Scientist: The target is a peroxiredoxin from Gammaproteobacteria: AKQSEKGLILYFYPKDNTSGCSVQAQDFSQHLTQLQQLGYQVIGVSRDSIKSHEKFIANQQINFALVSDTDEQLCQYFGIIAEKKLYGKVSLGVVRSTLIFDNAGKLVYEMRNVRAKGHMDKLLAILPTL

The starting binder is a nanobody: QVQLVESGGGLVQAGGSLRLSCAASGLDVGLYVMGWFRQAPGKEREFVAAINDDGDLFYADSVKGRFTISRDNSKNTQYLQMNSLKPEDTAVYYCAASEIPEPSSPGDFDYWGQGTQVTVSS

Computed backbone of the complex, before any changes:
């Protein structure tokens, strides 16, 4: 059990109960056993309230922990709040990101500005190389 | 196979409203950047509005405050509510979808509809 604990996958998503965030949460839930066998725990982070997270967990049958970052301390610390641009127009908000830490708490890999679709396949491809 | 089918176009008086629909098959509208473009005769296709997979909304300056993009994931459809229409809004309106998160040109959109005509008379 101790040898299977390589680190933590901390992923940030914009908002509970949206299509992209629901797909991502389902992907993590469906693959949680595989991620744990690779040695990783999973925590999701959003700026939603604890009550919203409870509803999201129930709606999507999420089997891992979610952290409520309503004051944006984690998002700001890790640089998750950024300008999103499309056709020169700007929207400020949470950029969908996945950060991977080792068992000493050191950031060893990061994936920023990711799409929910296909993200799990990419994550599974890089985890064994770390 | 991906298909995007626009509907809801037509003739309307200046100051009026129309609601365009774009029904999608072969993709989930909530997982793509969905956009609306328009092309008037003799002009280049121009960006109108977009909604990304995070729900962020983006509008061309010429339509901001008058047009609202939205989507209904249960019907796999996106919408463009067009209010306070002007003759300058006359164009063929196209629905488009992009697999990349921050498209900046029409070439960044992978799928396009056939378009629906909107005509605003004075």

What does the site look like?

Colleague: It includes the target's strand residues Lys84 to Leu86 and Lys89 to Val94, with Tyr87 in the loop between them. Other loops supply Pro14, Thr18, Arg96 and Asn113 to Arg115, while Ser19, Gly20 and Val23 are helical. Numbering is sequential along each chain and follows no antibody scheme. All structures here are computed, and every outcome is a prediction from scoring a modeled interface.

Scientist: The starting nanobody, our first parent sequence, has no reliable pose. What about glutamine in place of Asp54 and glutamate in place of Asp56 in CDR2, with lysine in place of Pro103 in CDR3?

Colleague: That is a predicted loss, so the parent sequence stays. Neither design is placed with confidence, so contacts cannot explain it.

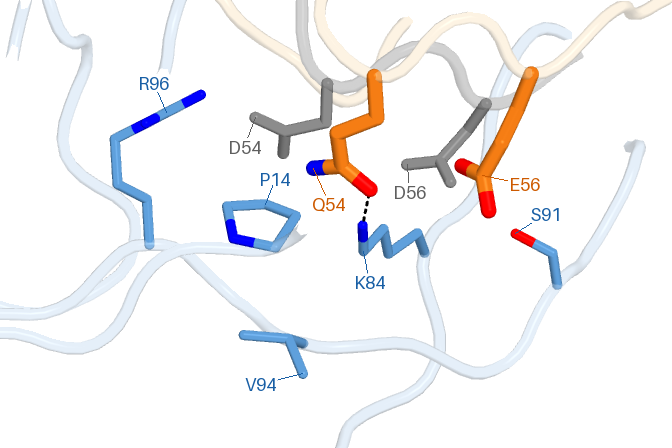
Glutamine in place of Asp54 and glutamate in place of Asp56, with target Lys84, Ser91 and Arg96; old side chains are gray, new ones orange and target residues blue. In every panel, a dashed line is a polar contact in that particular model; the text counts only contacts that most of the models share.

Scientist: And tyrosine in place of Glu99, in CDR3?

Colleague: It is predicted to be neutral and is not kept. A pose does emerge, with Tyr99 against the target's Arg115 and Lys117, making backbone-mediated hydrogen bonds to both, but these bring no clear advantage.

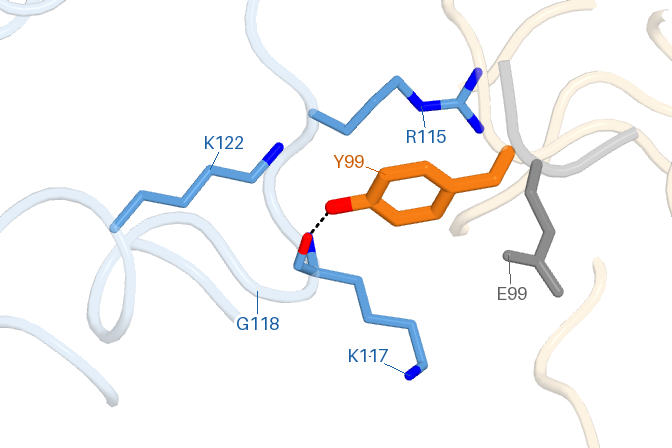
Tyrosine in place of Glu99, with target Arg115 and Lys117.

Scientist: What does phenylalanine in place of Gly30 do in CDR1?

Colleague: It is about level by the score, so glycine stays. The added ring only grazes the target's Thr18, probably burying too little surface to matter.

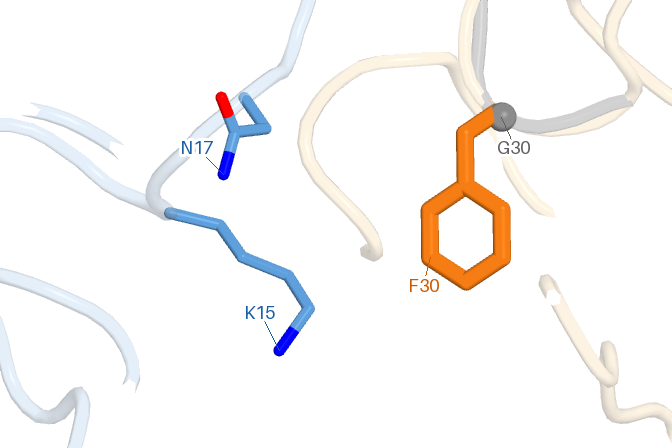
Phenylalanine in place of Gly30, with the old binder overlaid on the new pose and target Lys15 and Asn17 drawn.

Scientist: How about leucine in place of Pro106, in CDR3?

Colleague: This is a predicted gain and becomes the parent sequence. The previously unsettled binder now has a pose, with the Leu106 backbone hydrogen-bonded to the target's Tyr87. Proline restricts the backbone and lacks an amide hydrogen, so removing it may matter more than adding leucine.

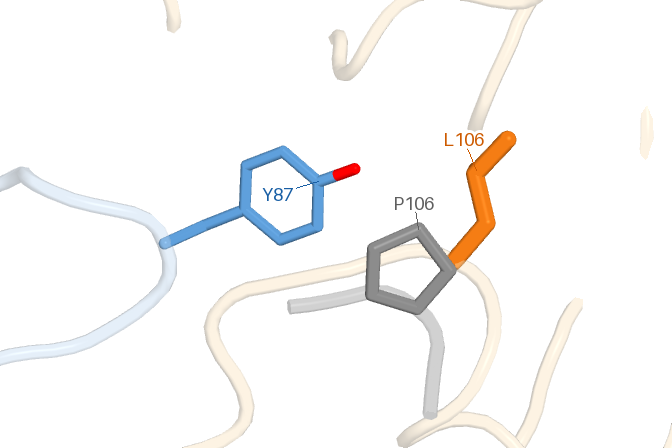
Leucine in place of Pro106, with target Tyr87.

Scientist: What about glutamate in place of Asp56 on its own?

Colleague: The edit is predicted to be neutral and is dropped. Either acid rests against the target's Lys84 and forms a salt bridge with it, so extra length seems to add nothing.

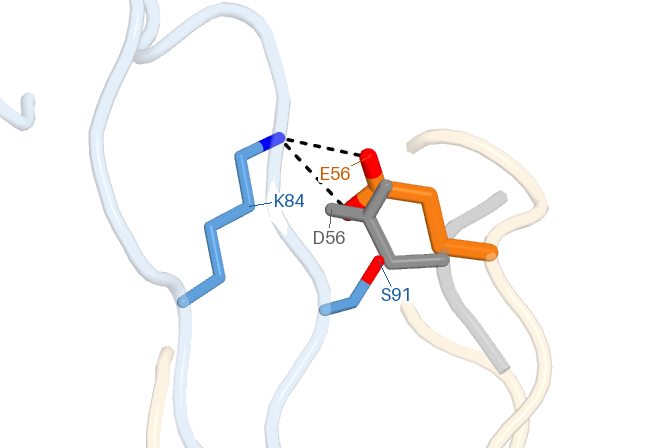
Glutamate in place of Asp56, with target Lys84 and Ser91.

Scientist: And leucine in place of Ser104, in CDR3?

Colleague: It is computed to be unfavorable, so serine stays. Ser104 only brushes the target's Tyr87, yet with leucine the pose becomes uncertain. Perhaps the loop cannot accommodate the bulk.

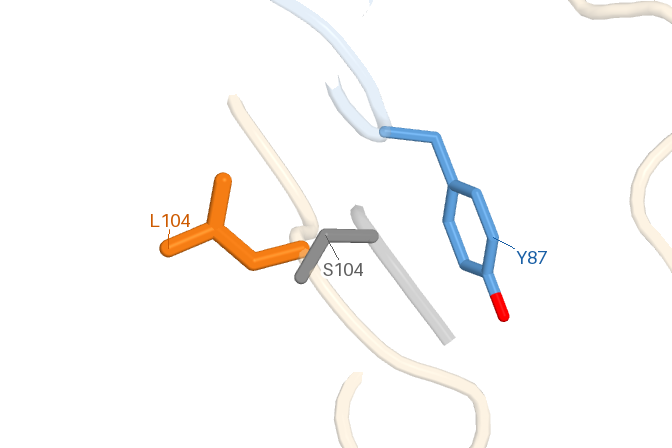
Leucine in place of Ser104, with target Tyr87.

Scientist: What happens with leucine in place of Asp56?

Colleague: It is predicted to strengthen binding and is carried forward. The salt bridge to the target's Lys84 goes, but leucine still lies against that lysine and also reaches Ser91 and Gly93. Lysine has a long hydrocarbon stem and glycine leaves the strand exposed, so nonpolar packing plausibly suits this patch better than either acid.

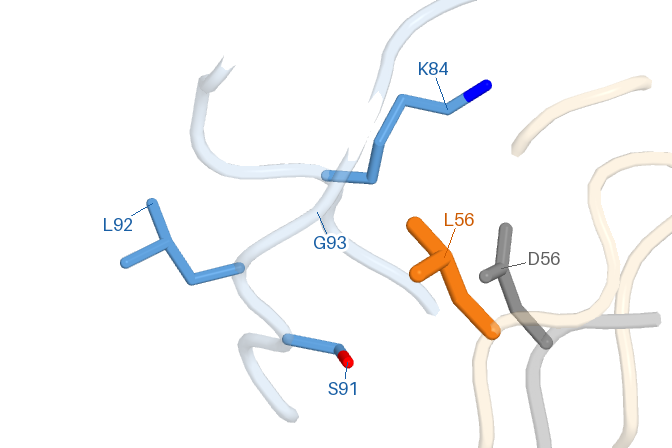
Leucine in place of Asp56, with target Lys84, Ser91, Leu92 and Gly93.

Scientist: The next round has glutamate in place of Asp53 in CDR2, aspartate in place of Leu56 and threonine in place of Ser104. How does it fare?

Colleague: It is inferior by the score, and none is kept. Position 53 retains its salt bridge to the target's Arg115, and 104 still skims the target's Tyr87. Position 56 trades its broader packing for the old salt bridge, and the binder's Asp28 loses a hydrogen bond to the target's Ser19. Undoing Leu56 probably contributes, given the previous round, but the other edits may too.

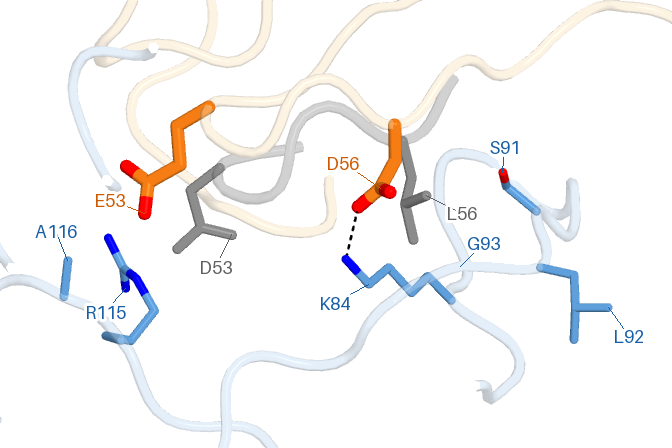
Aspartate in place of Leu56 and glutamate in place of Asp53, with target Lys84, Ser91, Gly93 and Arg115.

Scientist: What about tyrosine in place of Phe58 in CDR2, with proline in place of Ile100 and arginine in place of Pro101 in CDR3?

Colleague: Together they are superior by the score, and all enter the parent sequence. Tyr58 keeps phenylalanine's packing across the target's Lys84 to Leu86 and Lys89 to Ser91, adding a hydrogen bond to the Lys84 backbone. Ile100 has only marginal contact with the target's Arg115, and Pro100 has no steady partner. Arg101, like the proline it replaces, lies against Arg115, but it also hydrogen-bonds to the target's Asn113, both side chain and backbone. Those bonds may offset its nearness to the positive Lys84 and Arg115, though no single edit can take the credit.

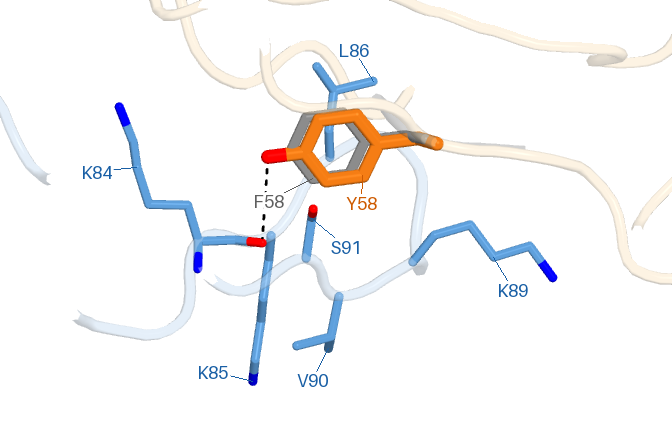
Tyrosine in place of Phe58, with target Lys84 to Leu86 and Lys89 to Ser91.

Scientist: And tyrosine in place of Arg101?

Colleague: That is a large predicted loss, so arginine stays. The crowding of positive charges is relieved, but no dependable pose remains. Arginine's bonds to the target's Asn113 may outweigh the repulsion.

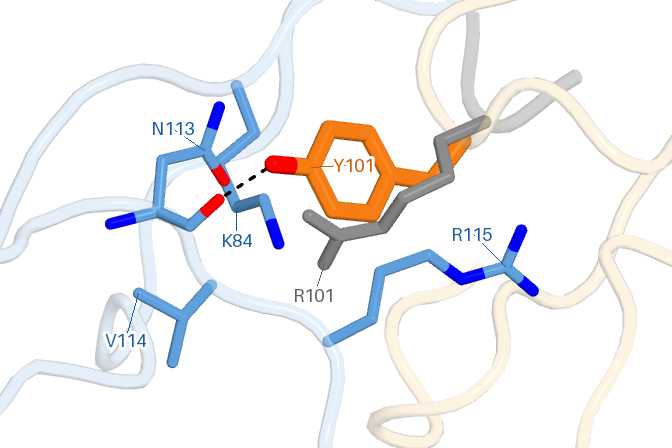
Tyrosine in place of Arg101, with target Lys84, Asn113 and Arg115.

Scientist: How does aspartate in place of Glu99 do?

Colleague: It is predicted to be strongly deleterious and is discarded. Glu99 hydrogen-bonds through its backbone to the target's Arg115, while the shorter acid leaves the binder without a clear placement. Aspartate has the same backbone, so that contact alone does not explain the result.

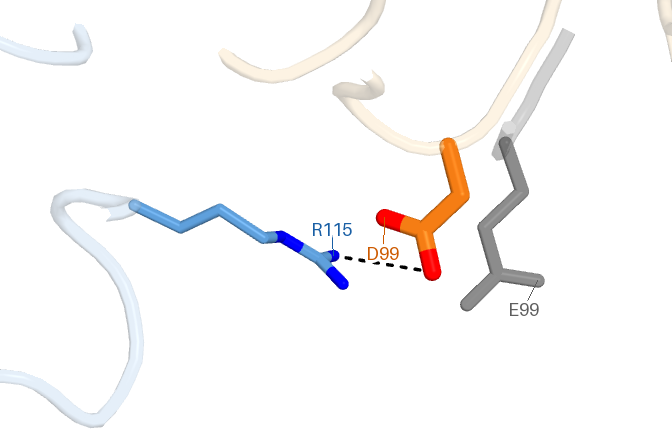
Aspartate in place of Glu99, with target Arg115.

Scientist: What about serine in place of Asp53?

Colleague: This is predicted to weaken binding greatly, so aspartate stays. In this parent sequence Asp53 has only glancing contact with the target's Arg96 and Arg115, yet serine unsettles the pose. A negative charge near those arginines may help even without a close salt bridge.

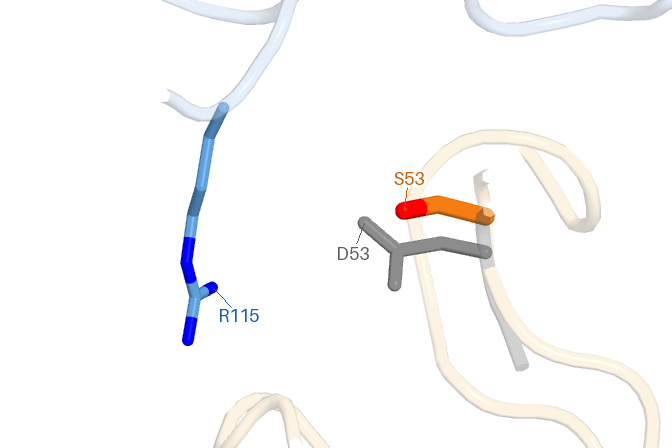
Serine in place of Asp53, with target Arg115.

Scientist: And phenylalanine in place of Arg101?

Colleague: It is far inferior by the score and is set aside. There is no trustworthy pose, and the ring cannot make arginine's hydrogen bonds to the target's Asn113. Tyrosine's similar outcome suggests that a hydroxyl is no substitute either.

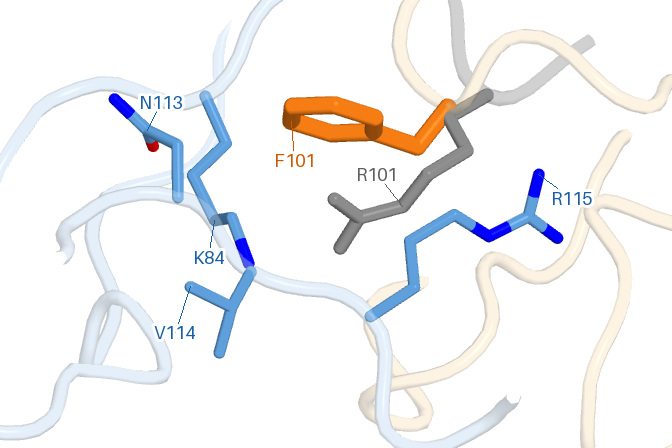
Phenylalanine in place of Arg101, with target Lys84, Asn113 and Arg115.

Scientist: What comes of phenylalanine in place of Tyr58, serine in place of Glu99 and proline in place of Arg101?

Colleague: The set is computed to be highly unfavorable, and the parent sequence stands. The old hydrogen bonds to the target's Lys84, Arg115 and Asn113 give way to an uncertain pose. Phe58 and Pro101 both occur in earlier designs with a defined pose, so Ser99 or the consecutive prolines at 100 and 101 may be responsible, but this round cannot separate them.

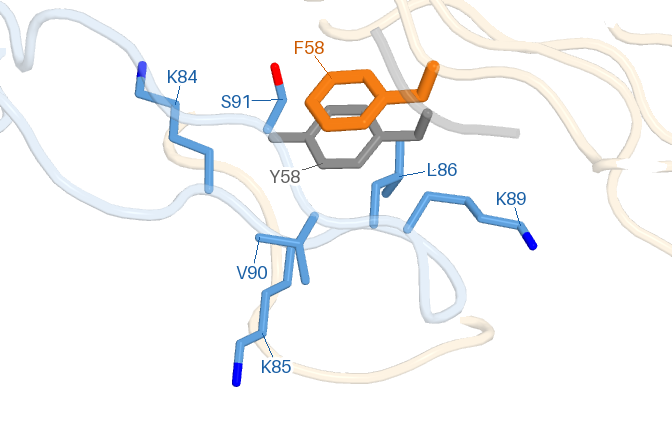
Phenylalanine in place of Tyr58, with target Lys84 to Leu86 and Lys89 to Ser91.

Scientist: How about aspartate in place of Asn52, in CDR2?

Colleague: It is predicted to be beneficial and joins the parent sequence. Asparagine only brushes the target's Lys84 and Leu86, whereas the similarly sized aspartate forms a salt bridge with Lys84. The binder's Tyr58 loses its hydrogen bond and packing with that lysine, so the charge pair apparently more than compensates.

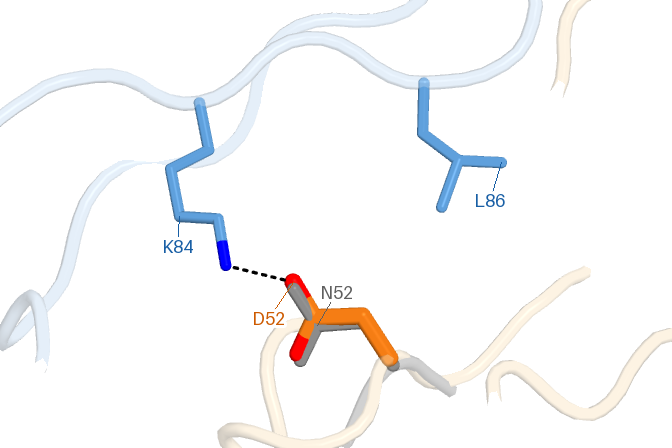
Aspartate in place of Asn52, with target Lys84 and Leu86.

Scientist: With Asp52 present, what does tyrosine in place of Arg101 do?

Colleague: Again it is a large predicted loss and is not kept. Arg101 here hydrogen-bonds to the target's Asn113 and nestles against both Asn113 and Arg115, while tyrosine yields no reliable pose. The new salt bridge does not seem to make those contacts dispensable.

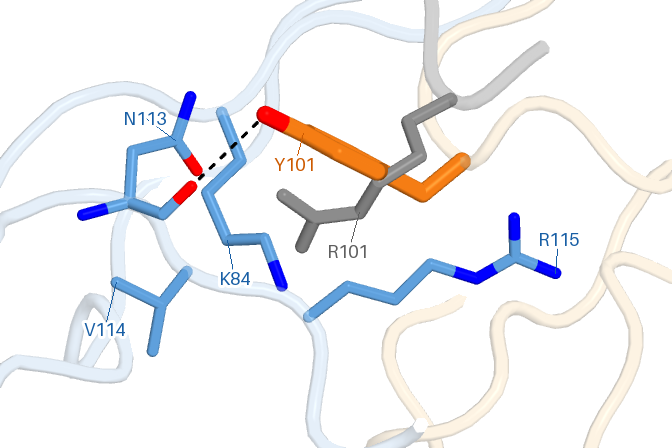
Tyrosine in place of Arg101, with target Lys84 and Asn113 to Arg115.

Scientist: And leucine in place of Ser105, in CDR3?

Colleague: It is computed to be strongly unfavorable, so serine stays. Ser105 scarcely meets the target's Tyr87, and leucine leaves the pose unresolved. So slight a contact explains little, and an effect on loop shape is possible.

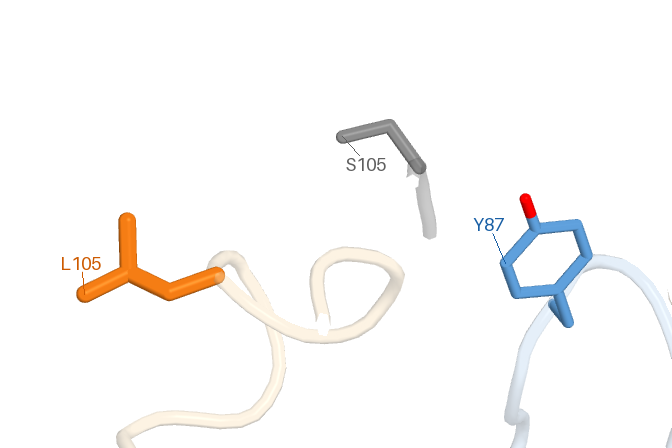
Leucine in place of Ser105, with the variant overlaid on the earlier design's pose and target Tyr87 drawn.

Scientist: Which design is best overall?

Colleague: The one carrying Asp52, Leu56, Tyr58, Pro100, Arg101 and Leu106: QVQLVESGGGLVQAGGSLRLSCAASGLDVGLYVMGWFRQAPGKEREFVAAIDDDGLLYYADSVKGRFTISRDNSKNTQYLQMNSLKPEDTAVYYCAASEPREPSSLGDFDYWGQGTQVTVSS

It is far superior to the start by the score, although its predicted interface is only moderately confident.

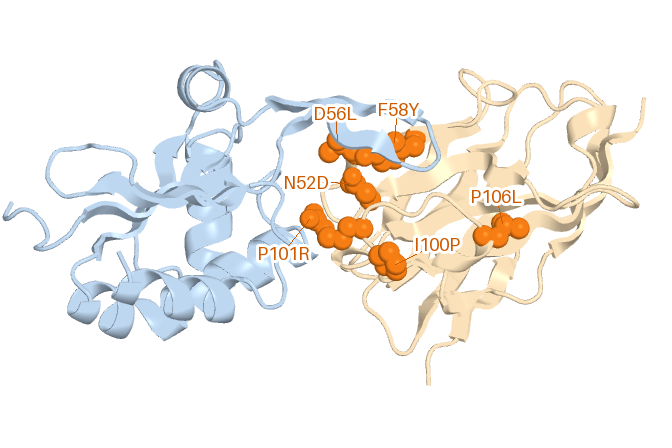
The whole final complex, with the target pale blue, the binder pale orange and side chains that differ from the start as orange spheres.

Scientist: So what does this target want from a binder?

Colleague: The predictions favor acids facing its positive residues, alongside nonpolar packing on its strands. The binder's Asp52 pairs with target Lys84, Asp54 with target Lys84 and Arg96, and Asp61 with target Lys89. Binder position 56, however, does better with leucine than with an acid, and an aromatic ring at 58 spans the strands. The target's Leu86 and Tyr87 are enclosed by the binder's Val33, Phe37, Phe47, Pro103 and Phe109, with backbone hydrogen bonds to Tyr87 from Pro103 and Leu106. The binder's Asp28 and Asn73 hydrogen-bond to target Ser19.

At binder position 101, the predictions favor arginine, a long hydrogen-bond donor that reaches target Asn113 despite nearby like charges. They argue against phenylalanine or tyrosine there, and against shortening Glu99 to aspartate. They also disfavor serine at 53 and leucine at 104 or 105, even though the binder makes only light contact at those positions.